Designing a small binder for the RNase YbeY

How does a small protein hold on to a surface that mixes oily side chains with charges? Our target, the rRNA maturation RNase YbeY from Tissierellales, offers aromatic rings among acidic and basic groups, along with exposed backbone. Covering the rings releases water, but any polar group buried along the way needs a new partner.

The target sequence is: MELYIDNRQNQIDIDDNTEELLRKIAVVCLNIEGYGLDWEISVSFVTNDEIQELNREFRGKDEPTDVLSFPFEDEFGIGERMLGDIVISTEKVLQQAEDLGHSLQREISYLAVHSMFHLMGYDHLEAEEKKEMRSKEKKAMKELGIFKDQEVEP

We start from this 68-residue minibinder: SAEEERALLELAVRLIEEKVAAGASSPANLFVQVAQSNPALKEFWKKRVAAMTEEDRRRRASGEDDDQ

Every structure and outcome here is computed by a structural model, so the effects are plausible but have not been measured. Each step makes several edits to the binder and compares the result with the template, our best design up to that point.

1. We look first at K42P/R59H/D65G/D66E. The predicted call is much weaker binding, and the template stays. Binder K42 forms a salt bridge with target E57 and lies against target F58, while the other edited residues sit near target R134 and K138. The variant has no reliable placement, so its contacts cannot guide us. Proline may disrupt helix 3, though we cannot single it out.

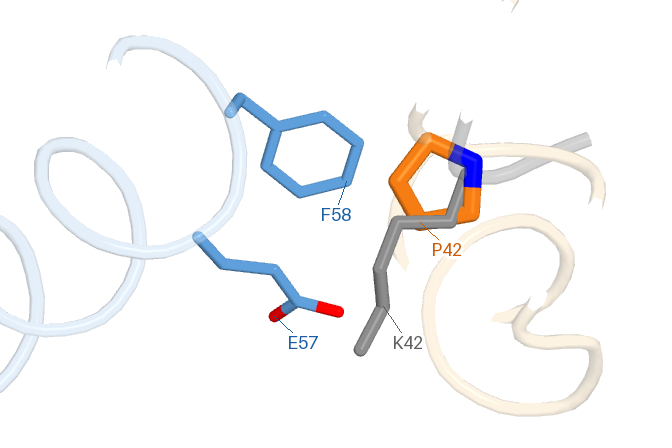
K42P beside target E57 and F58, with the old side chain gray, the new one orange and target residues blue. These views use one predicted model apiece and draw its polar contacts as dashes; the text goes by what most predictions agree on, which may be fewer bonds.

2. With variant R59Q/E64D, predicted affinity roughly matches the template, which we keep. Glutamine in helix 4 removes a positive charge beside target R134, but gives up most of that contact. Binder D64, in the tail, finds a salt bridge with target R106 that the glutamate lacked. Better charge pairing brings no net gain here, perhaps because water competes for these groups.

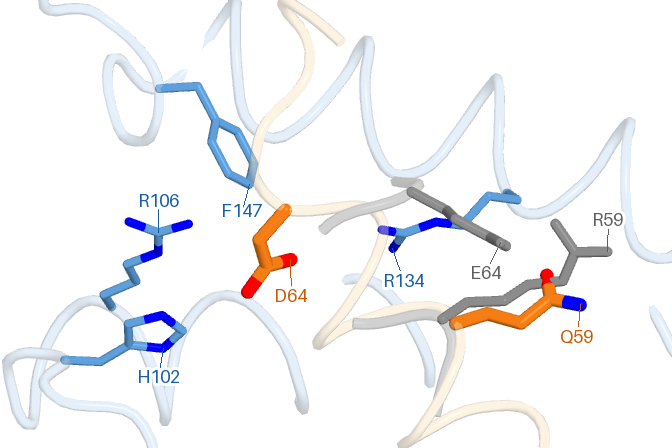
E64D and R59Q near target R106 and R134, with the old binder overlaid on the new pose.

3. The predicted binding verdict for A28M/F31L/K46R/R48Y is steady, and the template stands. Binder M28 loses the alanine's contact with target Y4. In helix 2, binder L31 trades target M82 and G84 for F70, keeping its backbone hydrogen bond to target D85. Binder R46 adds a hydrogen bond to the backbone of target E57, while binder Y48 gives up the salt bridge with target E73. Gains and losses may cancel.

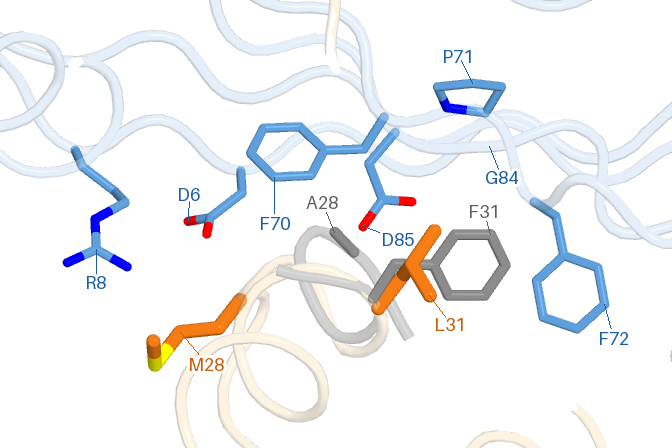
F31L and A28M with target D6, F70, F72 and D85.

4. Under E5G/P27E/R48L, the interaction is predicted to be disfavoured, so we discard it. Binder E27 gains a hydrogen bond to target Y4, but glycine at position 5 nearly lets go of target F76 and may loosen helix 1. Binder L48 still meets target P71 but cannot pair with target E73. That bridge also disappears in step 3 without a net cost, so it is an uncertain explanation.

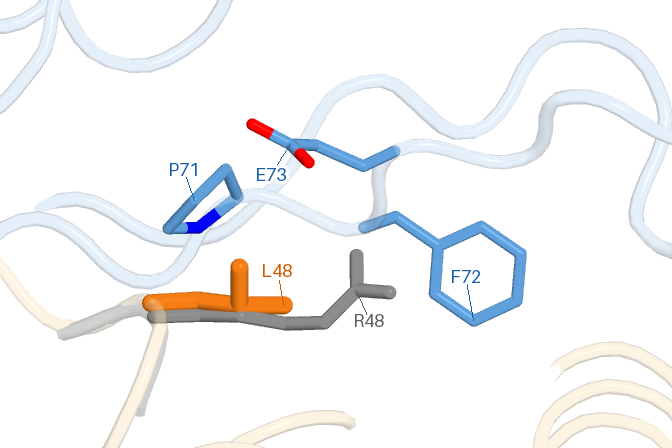
R48L beside target P71, F72 and E73.

5. Next comes E5I/R60E. We predict essentially no change in binding, and keep the template. Isoleucine preserves the contact with target F76 and removes a negative charge near target E75. In helix 4, binder E60 stays against target Y110 but turns a salt bridge with target E107 into a pairing of like charges. Relief at one site may offset repulsion at the other.

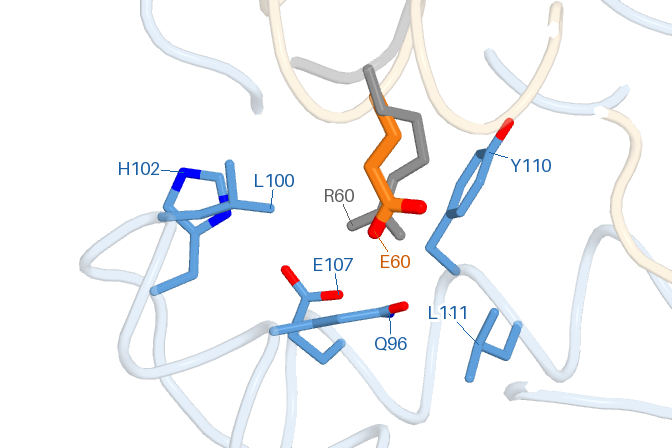
R60E near target E107 and Y110.

6. Variant P27K/A50V increases predicted affinity and becomes the template. Binder K27 keeps the proline's contact with target Y4 and adds a salt bridge to target E40. Binder V50 preserves the backbone hydrogen bond with target S69 and offers a larger nonpolar group to target H118. Nearby, binder M52 now reaches target D66 and V67. Either edited loop could account for the gain.

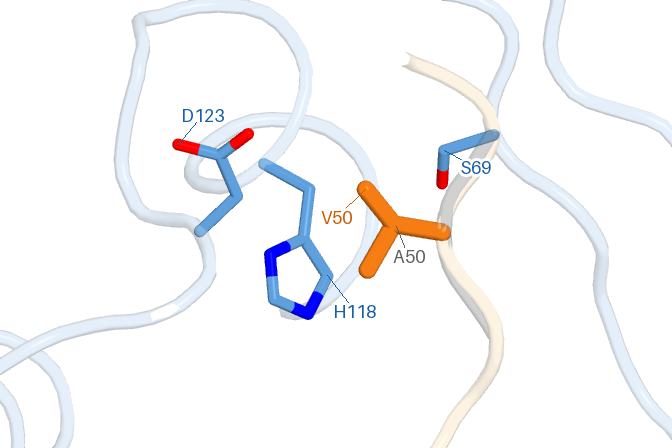
A50V with target S69, H118 and D123.

7. For L9Q/A12G/V49R, the modelled binding verdict is much worse, and we carry nothing forward. In the template, binder L9 meets target F72, D74 and F76, binder A12 grazes target F72, and binder V49 nestles among target F58, R59, L68 and F70. The variant finds no dependable pose. Polar groups at two largely oily sites could explain this, as could glycine inside helix 1.

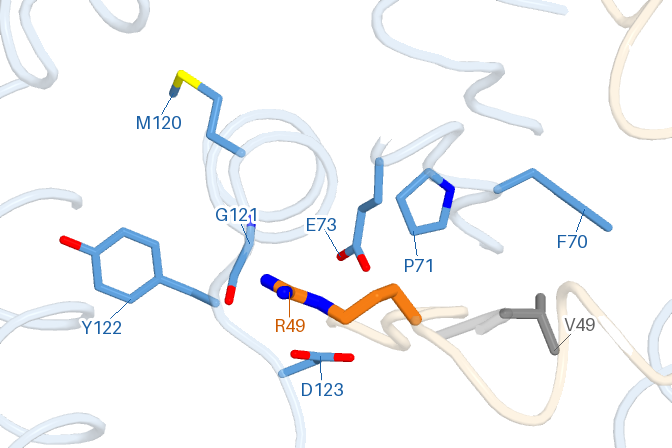
V49R overlaid on the earlier design's pose, near target F70, P71 and E73.

8. Under F31H/V49Y/R60V, the predicted interaction is strongly disfavoured, and the template holds. Binder H31 adds a hydrogen bond to target D85, but puts a polar ring beside target F72. Binder Y49 loses the valine's contact with target L68, and binder V60 loses the bridge to target E107. Both replacements at position 49 belong to poor variants, hinting at a preference for something compact, though neither comes alone.

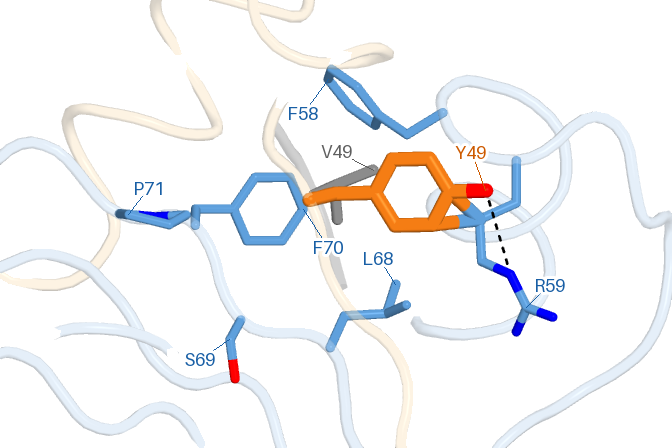
V49Y among target F58, R59, L68 and F70.

9. Now consider E17K/A28S/F31L. The call is stronger predicted binding, giving us a new template. In helix 1, binder E17 has no lasting contact, whereas lysine forms a salt bridge with target E80. Binder S28 stays against target Y4 and D6, and binder L31 reaches target F70 as well as F72. Since F31L also appears in the neutral step 3, the new bridge is an attractive but unproven explanation.

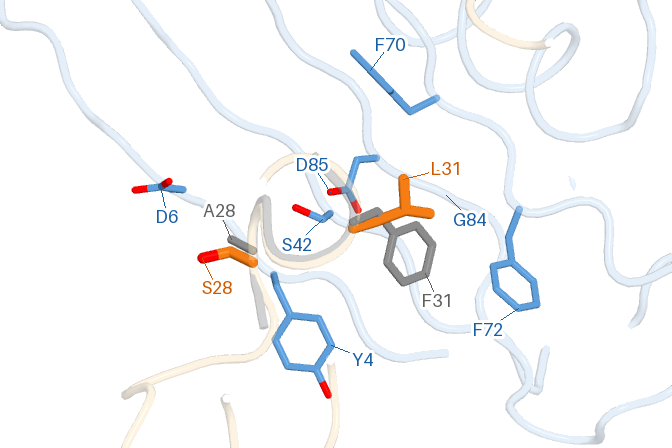
F31L and A28S with target Y4, D6, F70 and F72.

10. Variant S28A/M52G about matches the template in predicted affinity and is not adopted. Alanine makes the same contacts as serine. Glycine gives up the methionine's contacts with target Y110, L111 and H114, but makes a backbone hydrogen bond with target V67. Binder R57 loses its links to target T65 and D66, while binder E54 pairs with target K92. This region seems able to rearrange and compensate.

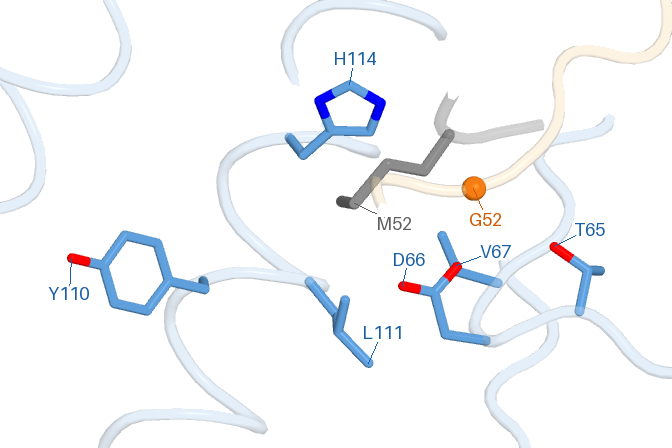
M52G with target V67, Y110, L111 and H114.

11. The computed binding verdict on R6L/V32F is worse, so the template remains. Binder L6 still touches target F76 but loses the arginine's hydrogen bond to its backbone. Binder F32 keeps the valine's contacts and extends to target R8, S44 and V87. Meanwhile, binder K27 leaves target Y4 and binder Q36 leaves target L54. The larger ring may gain contacts by displacing its neighbours.

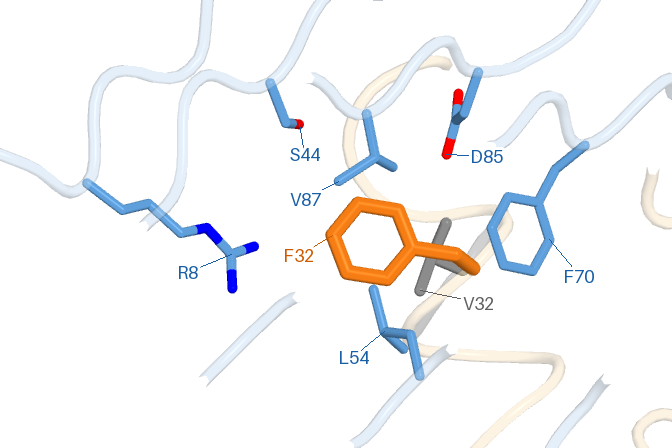
V32F among target R8, S44, L54, F70, D85 and V87.

12. Under F44L/D56E/S62A/E64L, the interaction is predicted to be favoured, and this becomes the template. Binder positions 44 and 62 have no persistent target contact before or after. Binder E56 touches target H114 less than aspartate does, and position 64 loses its faint contact with target K138. Binder R48 swaps its bridge to target E73 for a hydrogen bond to the backbone of target F72. These contacts do not explain the gain; the edits may stabilise the binder's own helices.

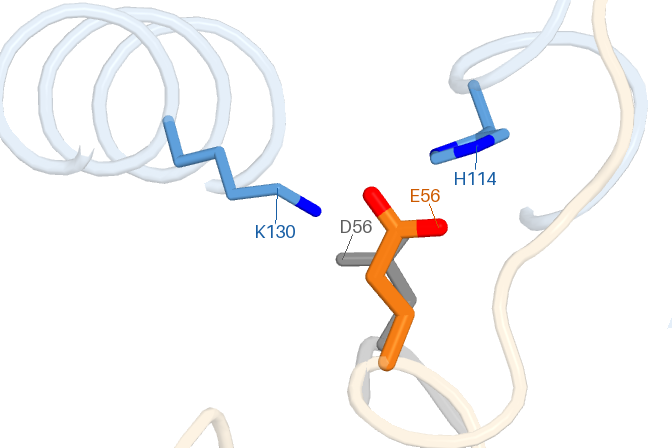
D56E near target H114 and K130.

13. We turn to S28I/E56P. The prediction is sharply reduced binding, and we keep the template. The pose shifts: binder position 28 moves from target Y4 and D6 to target L54, F70 and V87, and position 56 moves from target H114 to target Q96 and L100. Binder A2 and E5 lose target F76. A branched side chain in the loop, or proline in helix 4, could drive the rearrangement.

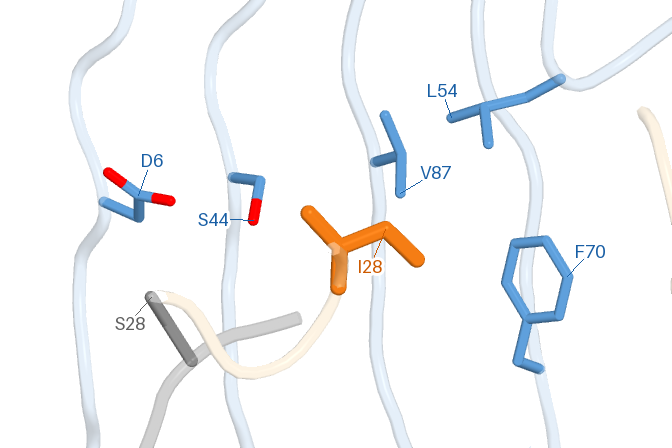
S28I with target D6, L54, F70 and V87, the old binder overlaid on the new pose.

14. Variant E10I/L30A/A61S/D65N lowers predicted affinity and is set aside. Binder I10 meets target I78, as the glutamate does, and binder S61 still skims target L100. Binder A30 loses a light contact with target D85, and binder N65 loses those with target R134 and K138. Perhaps more telling, the backbone hydrogen bonds from binder N29 to target S42 and binder L31 to target D85 both disappear. Binder L30 may help position that stretch.

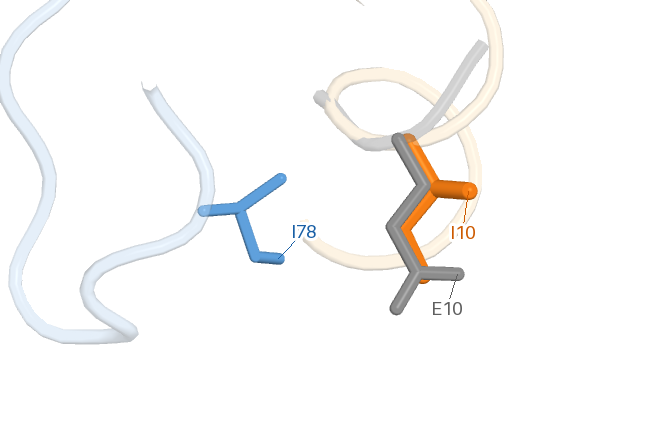
E10I beside target I78.

15. For K27M/N29L/L31I, the predicted verdict is steady binding, leaving the template in place. Binder M27 keeps target Y4 but forfeits the bridge to target E40. Binder L29 adds contacts with target S44 and D85, while binder I31 trades target F70 for G84. The backbone hydrogen bonds to target S42 and D85 survive, which may be why these new side chains are tolerated.

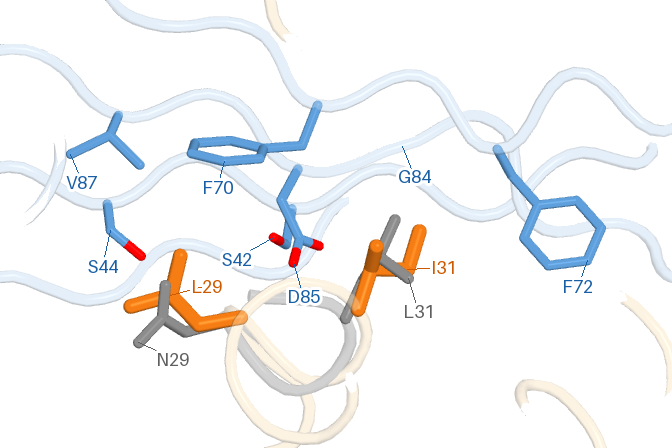
L31I and N29L with target S42, S44, F70, F72 and D85.

16. Under A35S/R48Y/A51L/R60Y, we predict a strongly disfavoured interaction, and the template stays. Binder S35 puts a hydroxyl by target F58, binder L51 adds bulk at target R59, and binder Y48 loses the hydrogen bond to the backbone of target F72. Binder Y60 replaces the salt bridge to target E107 with hydrogen bonds to that residue and target H102. R48Y is tolerated in step 3, so crowding or a buried hydroxyl may matter more, but no edit is isolated.

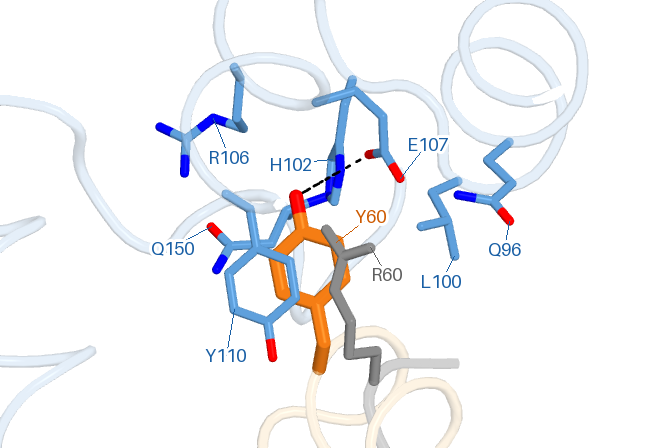
R60Y among target L100, H102, E107 and Y110.

The best design comes from step 12 and carries E17K/P27K/A28S/F31L/F44L/A50V/D56E/S62A/E64L. Its predicted binding is far better than the start's, with a confidently modelled interface.

Its sequence is: SAEEERALLELAVRLIKEKVAAGASSKSNLLVQVAQSNPALKELWKKRVVAMTEEERRRRAAGLDDDQ

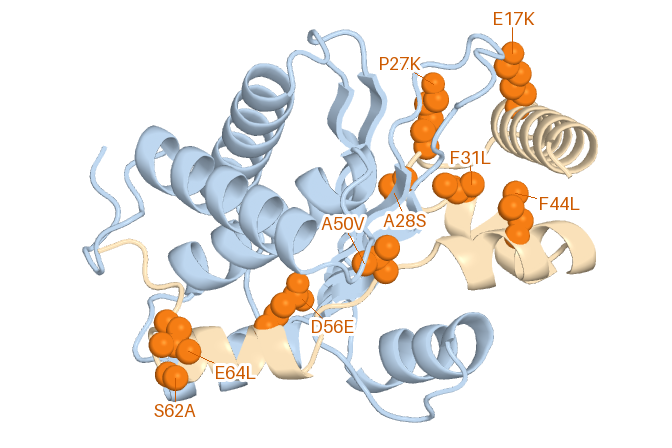
The final complex, with the target pale blue, the binder pale orange and side chains changed from the start as orange spheres.

So what does this target want? The predictions favour a nonpolar centre, with binder L9, L31, V32, A35, W45 and V49 covering target F58, F70, F72 and F76. Leucine or isoleucine serves at binder position 31, and compact side chains appear preferable at 32, 35 and 49. Backbone hydrogen bonds anchor this centre, joining binder N29 to target S42, binder L31 and V32 to target D85, and binder V50 to target S69.

Around it, the favoured design sets binder K17, K27, R57 and R60 against target E80, E40, D66 and E107, respectively. The last three bridges can each be lost in a variant with similar predicted binding, so they look negotiable. Small residues suit binder position 28, while position 52 accepts even glycine.

Because the edits come in groups, the warnings are inferences. The predictions argue against proline or glycine within the helices, polar groups in the nonpolar centre, and extra bulk that wins new contacts while disturbing existing ones.